Side-chain preferences of a nanobody designed against a head-tail adaptor protein

A tyrosine on a β-strand of the head-tail adaptor protein lies where two loops of a designed nanobody meet, with histidine, leucine and lysine side chains on the strands nearby. The variants below alter the 125-residue nanobody (VHH) at this site. All structures and effects on binding are computed, and none has been measured.

Target sequence: MINAEIGSMDKKIHILQYVDKEDEYGLTHQEKVDVIGHSIWARMEPFRGKEYYEQFKDKVQETIKVTIRYRKGLNTNMLIYYQGVLYEIQTISDVYMAHVKLEIMCRRLQRGAEDED

Starting nanobody sequence: QVQLVESGGGSVQAGGSLRLSCAASGNTSSLDAMGWFRQGPGKEREGVASIMLRVGFVYYTDSVKGRFTISQDNAKNTIYLQMNSLKPEDTAMYFCAGATEPADDFIAPEGYTYWGRGTQVTVSS

The predicted pose of the binder on its target:
């Protein structure tokens, strides 16, 4: 049992998806809405793999590993929200295919890139 | 330092629609979130919908999903609540609220610093 890692989940996050919305003027725009409907507990830690650093040495190591309890229905088109910051999901792994926890590699969404639509 | 003014309340038959507005004035750049809360007769105030202004993340309580839409007009420091398919149980005083810090629970009234005076919505059967 690997409950020790679950016991270190002390951050509350929201997992978001884009949905198309029609405003009161009939115009379509995208909104970010909570996939689960509420916050969930997560562990968030900087990712500092030696192999990753050597391959991408010039990229700022803004990659964050987010660990949550296992859930179905998540995909890499979704976002993670934590304390005013959005992260784009890069990968989602079911650790050992055990259906106990997911490790999500994500990177901070650049503010300017989000605003350029 | 932020003032919130609601408008758009009124009486409507079940199945009808109303659109609430909340205009913010004052030090509005300090706001990270705005939302709608409601309090029915003899009930506690509950969160209805909220929006994280800087990132555009929206949240709805389960009882209004698919019926209510929150939106913002960035240029006017105003949020709206479009309420469709209204039911008698939606009858309540609706309050606009503002928060100066990101919160992890968007329906908790304790996370909101500024409050409007409210606007009454009455849905008759």
């Amino acid at each position: 049992m690997i409950n020790a890692e679950i016991g270190s989940m002390d951050k509350k996050i929201h997992i978001l998806q884009y949905v198309d919305k029609e405003d009161e003027y009939g115009l379509t725009h995208q909104e970010k809405v909570d996939v689960i409907g509420h916050s969930i507990w997560a562990r968030m830690e900087p990712f500092r793999g030696k192999e990753y650093y050597e391959q991408f040495k010039d990229k700022v190591q803004e990659t964050i590993k987010v660990t949550i309890r296992y859930r179905k229905g998540l995909n890499t088109n979704m976002l993670i929200y934590y304390q005013g910051v959005l992260y784009e999901i890069q990968t989602i792994s079911d650790v050992y295919m055990a259906h106990v926890k997911l490790e999500i590699m994500c990177r901070r969404l650049q503010r300017g890139a989000e605003d350029e639509d | 330092q932020v003032q919130l003014v609601e408008s758009g309340g009124g009486s409507v038959q079940a199945g009808g629609s109303l659109r609430l507005s909340c205009a913010a004035s004052g030090n509005t750049s300090s706001l990270d979130a705005m939302g709608w809360f409601r309090q029915g007769p003899g009930k506690e105030r509950e969160g209805v919908a909220s929006i994280m202004l800087r990132v555009g993340f929206v949240y709805y309580t389960d009882s209004v999903k698919g019926r209510f839409t929150i939106s913002q007009d960035n240029a006017k420091n105003t949020i709206y609540l479009q309420m469709n398919s209204l039911k008698p149980e939606d009858t309540a005083m609706y309050f606009c609220a503002g928060a100066t810090e990101p919160a992890d629970d968007f329906i908790a009234p304790e996370g909101y610093t500024y409050w409007g005076r409210g606007t009454q919505v009455t849905v008759s059967s």

Residues are numbered sequentially along each chain, with no antibody numbering scheme. The tyrosine is target Y81. In the starting model, binder V55 and F57 pack against it from CDR2, and F106 from CDR3. Binder V55 and V58 make hydrogen bonds through their backbones to target K32, while P102 and D104 rest on target Q83 and K12, respectively. In the framework, binder R19 forms a salt bridge with target E24.

Each variant is built on and compared with the reference, meaning the best design up to that point, which is initially the starting sequence. All swaps are in the binder.

The CDR2 pair G56I and V58I appears detrimental to predicted binding. In the reference, G56 only grazes target K32, while V58 packs on target E31 and shares a backbone hydrogen bond with K32. The variant cannot be placed on the target with confidence, so its contacts are unknown. Added bulk might disturb the backbone pairing, but neither swap can be singled out, and neither is kept.

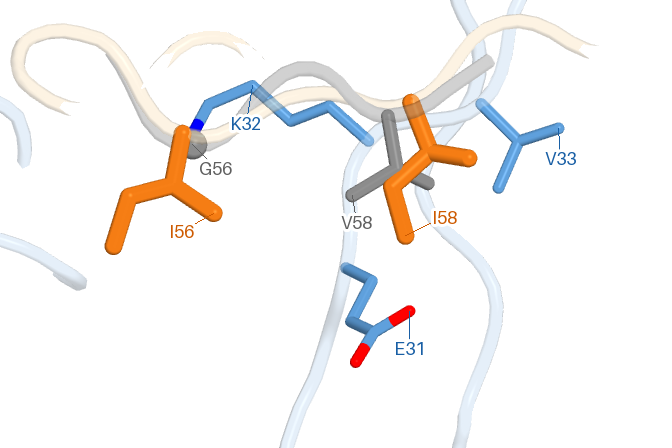
G56I and V58I near target E31, K32 and V33, with old side chains in gray, new ones in orange and target residues in blue. These views use one predicted model apiece and draw its polar contacts as dashes; the discussion ignores those that don't recur across predictions.

In silico, the G56Q variant's affinity is on par with that of the reference. Glycine brushes target K32, and glutamine does little more, brushing E31 and K32. The position evidently has room for a side chain, but this flexible, polar one finds no firm partner. The reference is unchanged.

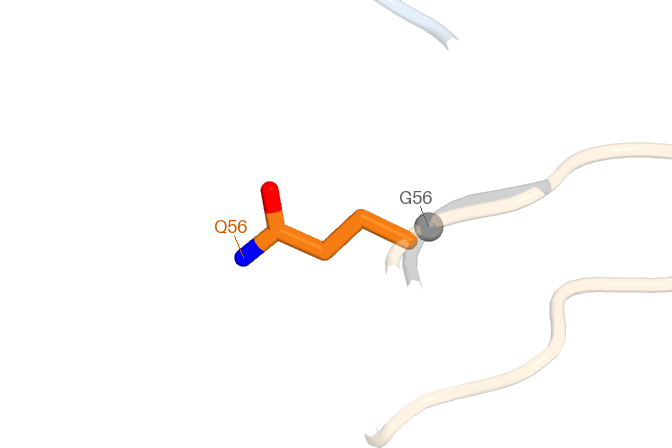
G56Q in the binder's CDR2, with no target residue close enough to be drawn.

In this model, F57W in CDR2 together with A103M in CDR3 appears to leave the binder worse at binding the target. F57 packs among target H14, L16, D34 and Y81, whereas A103 has no consistent contact. No reliable pose emerges for the variant. Enlarging an already surrounded ring is a possible cause, although this pair cannot separate it from the methionine's effect. Both swaps are dropped.

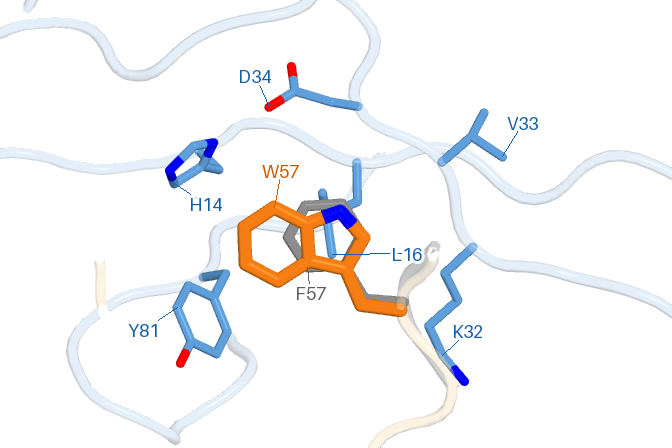
F57W beside target H14, L16, K32, V33, D34 and Y81.

Were the binder to take on Y59M in CDR2, the predicted result would be an improvement in binding. The tyrosine hydrogen-bonds to the backbone of target G37. Methionine gives up that bond and packs on target H14, which binder F106 ceases to contact. A flexible, nonpolar side chain against the histidine ring may be worth more than a hydrogen bond that water can also supply. Y59M enters the reference.

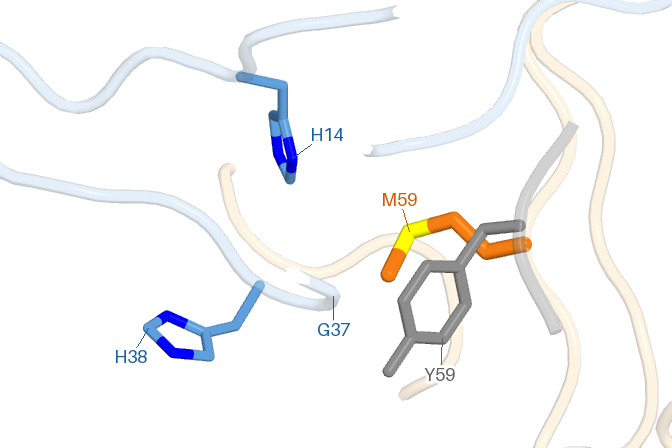
Y59M beside target H14, G37 and H38.

If the binder takes on P102L and D104G in CDR3, its modelled engagement with the target will likely be impaired. In the updated reference, position 102 has no persistent contact, and leucine adds none. D104 packs on target K12 and hydrogen-bonds through its backbone to target H14, whereas glycine only skims both. The lost contacts suggest position 104 as the cause, but removing a proline could also loosen the loop. The pair is set aside.

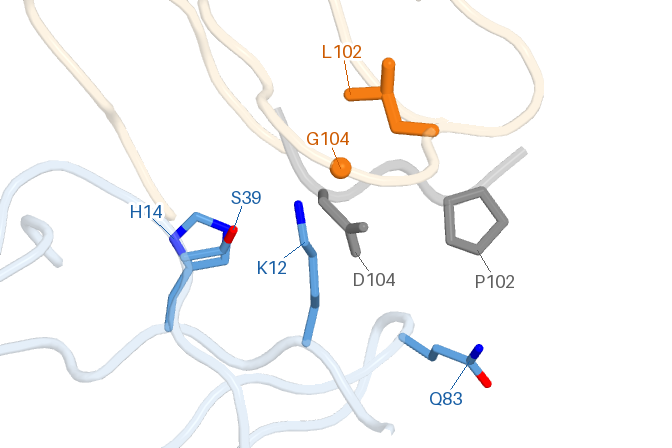
P102L and D104G near target K12, H14, S39 and Q83.

Predicted binding to the target under G56L is improved. Where glycine makes only glancing contact with target K32, the leucine residue forms a backbone-to-backbone hydrogen bond with it. The side chain cannot make that bond itself, so it may help by settling CDR2 against the target strand, something glutamine does not appear to do. The reference now carries G56L and Y59M.

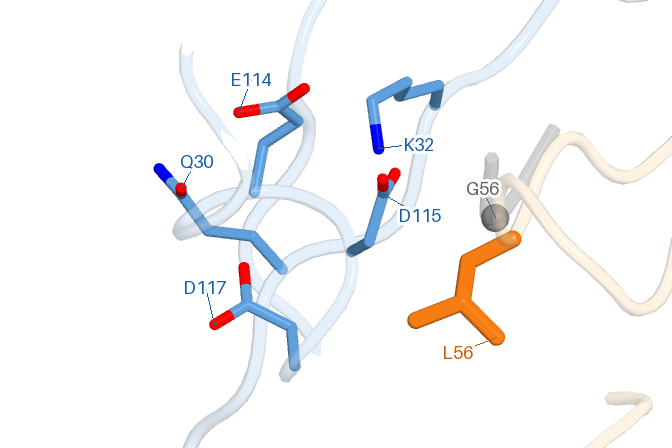
G56L with target Q30, K32, E114, D115 and D117.

D105S in CDR3 appears detrimental to binding in the model. In the current reference, D105 packs on target H38 and S39 and hydrogen-bonds to S39, including its backbone. Serine holds none of these contacts, probably because its short, neutral side chain is a poor substitute for a carboxylate. Binder P102 gains packing on target Q83 and G84, but this does not compensate, and D105 stays.

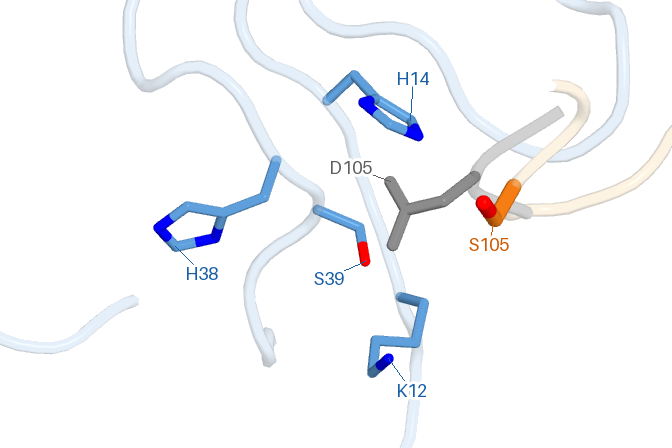
D105S near target K12, H14, H38 and S39.

In silico, the F57A variant's affinity declines sharply relative to the reference. The phenyl ring contacts target H14, L16, D34 and Y81, while alanine reaches only L16 and K32, and the pose shifts. Binder M59 picks up target D34 and P102 picks up Q83, but the R19 salt bridge, the L56 backbone bond and D105's packing on target H38 all disappear. Such scattered changes suggest that the ring helps position the whole nanobody. The swap is rejected.

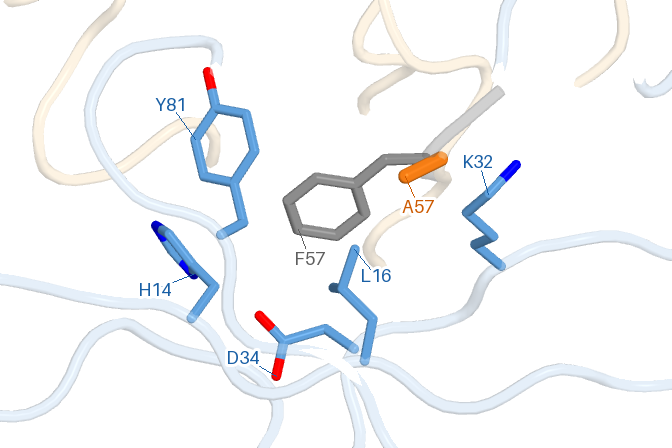
F57A among target H14, L16, K32, D34 and Y81.

In this model, F57Y appears to leave the binder far worse at binding the target. Tyrosine adds only a hydroxyl to the ring lodged among target H14, L16, D34 and Y81, yet the complex no longer takes a dependable pose. There may be no room or hydrogen-bond partner for that hydroxyl, though there are no contacts with which to check this. Phenylalanine is retained.

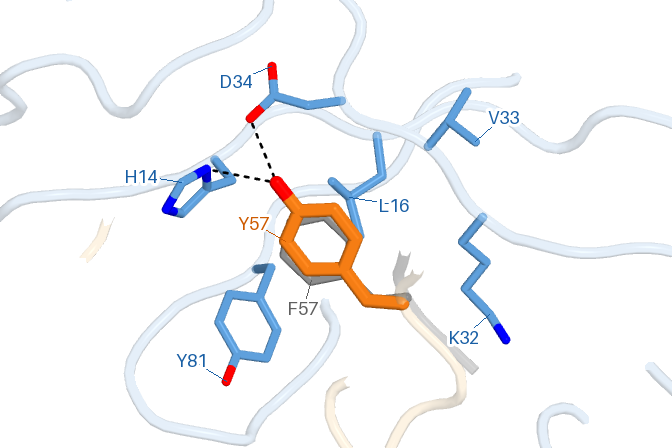
F57Y among target H14, L16, K32, V33, D34 and Y81.

Were the binder to take on F57W alone, the expected result would be a large loss of binding. Tryptophan keeps target H14, L16 and Y81, loses D34 and adds K32 and V33. Meanwhile, binder M59 comes off H14, and D104 loses both its packing on target K12 and its backbone bond to H14. The larger ring seems to fit at its neighbours' expense. It is thus unfavorable even without A103M, and is not adopted.

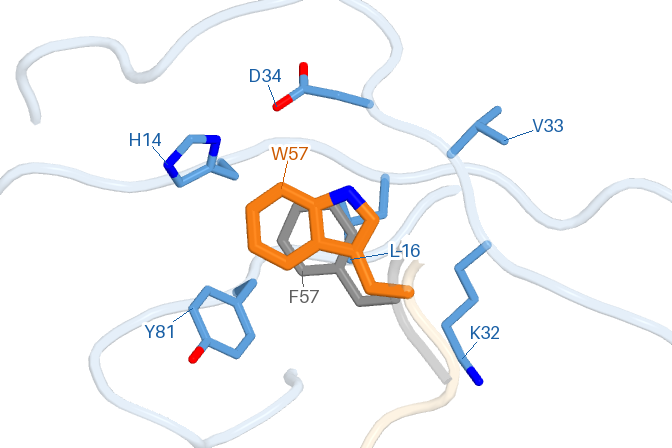
F57W as a single swap, with target H14, L16, K32, V33, D34 and Y81.

If the binder takes on F57V, its engagement with the target will likely be severely impaired in the model. Like alanine, valine packs only on target L16 and K32, leaving H14, D34 and Y81. In CDR3, P102 gains target Q83 and G84 and F106 gains Y81, but D105 loses its packing on H38 and its hydrogen bonds to S39. A short, branched hydrophobe apparently cannot span the space that the ring fills. The reference stands.

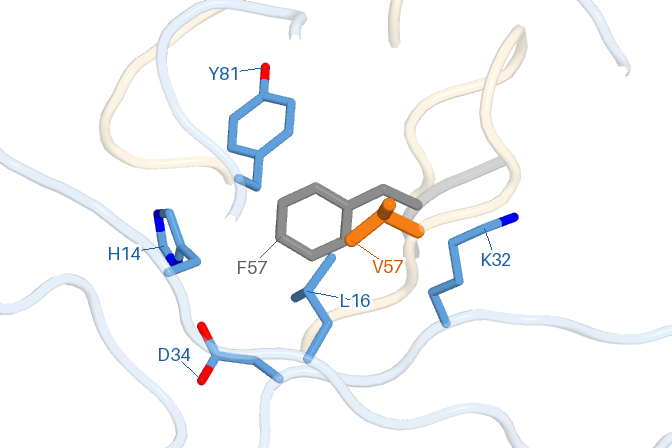
F57V with target H14, L16, K32, D34 and Y81.

Modelled binding to the target under F57H is greatly impaired. Histidine preserves packing on target H14, L16 and Y81, although the D34 contact and the framework salt bridge from R19 to target E24 are lost. These changes seem modest for so large an effect. The smaller, polar ring may be more costly to bury and fill the space less well. It is not carried forward.

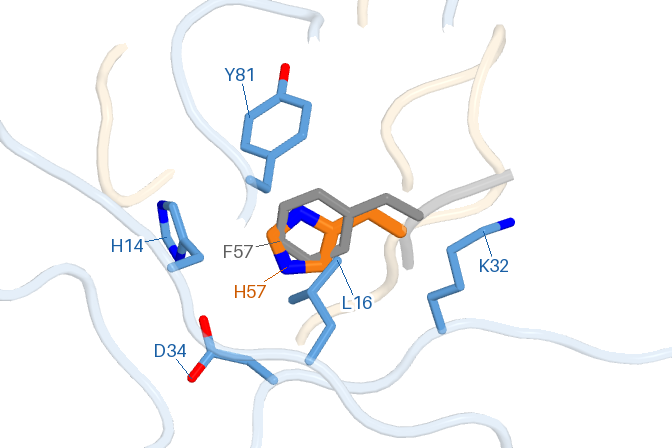
F57H with target H14, L16, K32, D34 and Y81.

D104G combined with D105S appears strongly detrimental to predicted binding. In the reference, these adjacent aspartates link CDR3 to target K12, H14, H38 and S39. Without them, the binder's position is uncertain. The decline exceeds that for D105S alone, suggesting that D104 also contributes, whether through its contacts, its charge or the shape of the loop. Both aspartates remain.

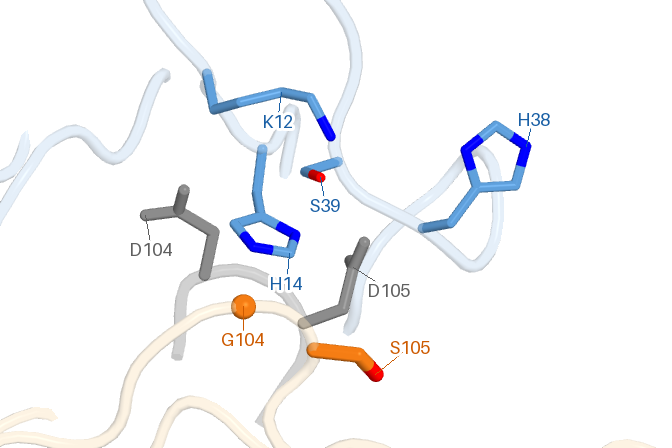
D104G and D105S, laid onto the reference pose, near target K12, H14, H38 and S39.

In silico, the V55I variant's affinity improves over the reference. At this CDR2 position, both valine and isoleucine make a backbone hydrogen bond to target K32 and pack on target Y81 and L86. The extra carbon may fill this nonpolar patch more snugly while keeping the same branched shape. Next door, binder L56 also gains packing on target E31. V55I joins G56L and Y59M in the reference.

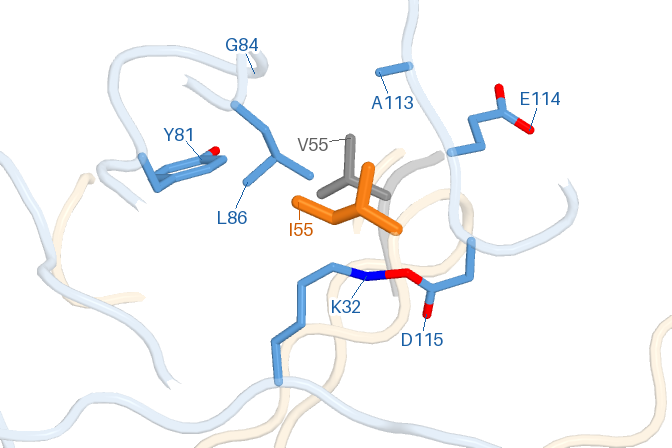
V55I with nearby target residues, including K32, Y81, G84 and L86.

In this model, D105E with F106P appears to leave the binder better at binding the target. In the latest reference, D105 forms a salt bridge with target K12 as well as its hydrogen bonds to S39. Glutamate keeps the bridge and a bond to S39, though not the one to its backbone. F106 has no stable contact by this stage, and proline lightly touches target H14 and Y81. The contacts do not explain the gain. Glutamate's longer reach or proline's stiffening of CDR3 could contribute, and the two are carried forward together.

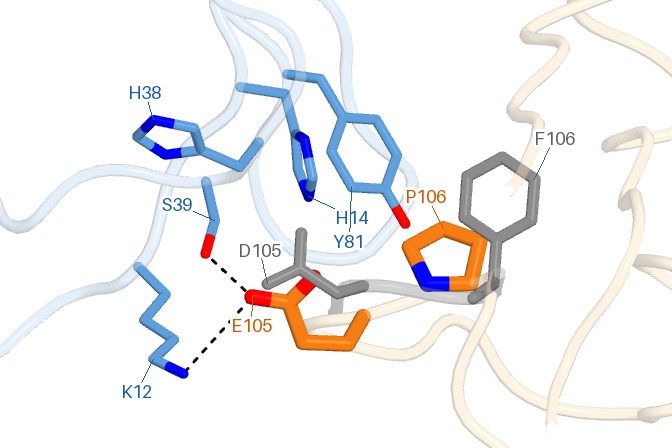
D105E and F106P near target K12, H14, H38, S39 and Y81.

Were the binder to take on A103I, the predicted result would be essentially no change in binding. A103 now hydrogen-bonds to target Y81 through its backbone, and isoleucine does the same without adding packing of its own. Elsewhere, binder E105 gains packing on target K12, while M52 loses Y81 and P102 loses G84. The larger side chain seems to offer no net benefit, so alanine stays.

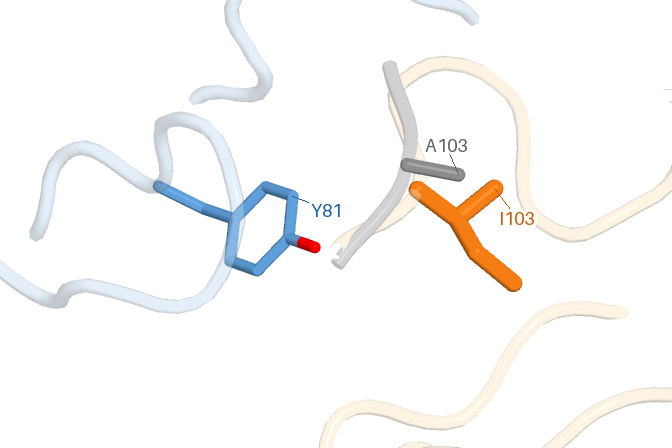
A103I beside target Y81.

If the binder takes on L56G, restoring the original glycine, its computed engagement with the target will likely be impaired. The backbone hydrogen bond to target K32 survives, but the packing on target E31 is lost. That bond therefore does not require leucine in this background. The side chain's value more plausibly lies in its packing and in making the backbone less flexible than glycine does. L56 is kept.

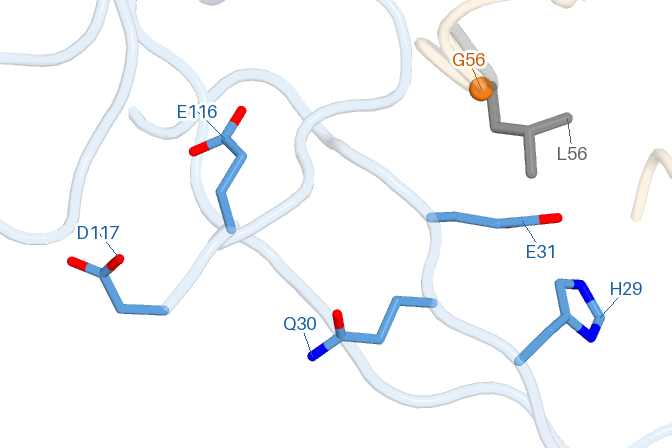
L56G with target H29, Q30, E31, E116 and D117.

Predicted binding to the target under F57I is heavily impaired. In this reference, F57 packs on target H14, L16 and Y81. Isoleucine keeps L16 and Y81 but leaves H14 for K32 and L86. Binder I55 loses its packing on Y81 and L86, and D104 replaces P102 against target Q83. The branched side chain seems to intrude on its neighbour's patch while leaving the histidine uncovered. The swap is discarded.

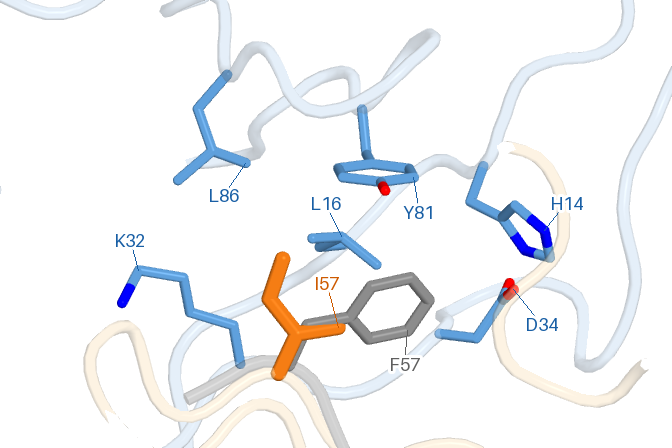
F57I among target H14, L16, K32, D34, Y81 and L86.

The best design overall carries V55I, G56L, Y59M, D105E and F106P. Its interface is modelled with confidence, and it is predicted to bind far better than the starting nanobody.

Final nanobody sequence: QVQLVESGGGSVQAGGSLRLSCAASGNTSSLDAMGWFRQGPGKEREGVASIMLRILFVMYTDSVKGRFTISQDNAKNTIYLQMNSLKPEDTAMYFCAGATEPADEPIAPEGYTYWGRGTQVTVSS

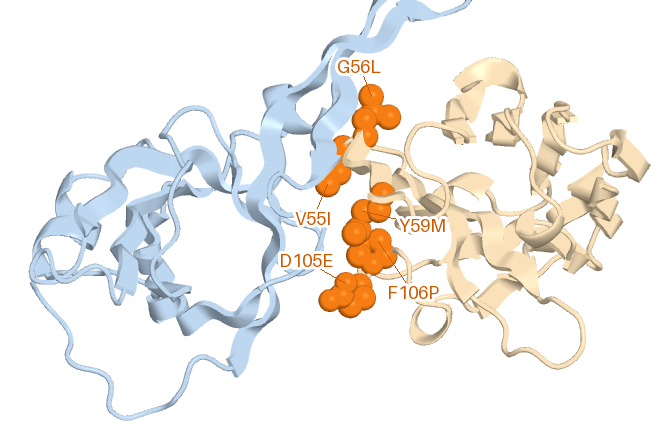
The whole final complex, with the target in pale blue, the binder in pale orange and side chains that differ from the start as orange spheres.

Against this target, the predictions favor a nonpolar CDR2 whose backbone hydrogen-bonds to target K32 from positions 55, 56 and 58. The clearest requirement is phenylalanine at 57, set among target H14, L16 and Y81, since every replacement tried, whether smaller, larger, branched or more polar, fares far worse. Around it, the model prefers isoleucine at 55 against target Y81 and L86, leucine at 56 against E31, and methionine at 59 against H14. Binder V58 also packs on E31, though it is never varied alone.

In CDR3, the predictions favor acidic residues facing target K12, with D104 packing on the lysine and bonding through its backbone to H14, and a carboxylate at 105 reaching K12 and S39. Glutamate at 105 and proline at 106 are supported only as a pair. Position 103 contacts target Y81 through its backbone and accepts alanine or isoleucine. The changes to avoid, on these predictions, are replacing F57, returning position 56 to glycine, and trimming the acidic side chains of CDR3 to small neutral ones.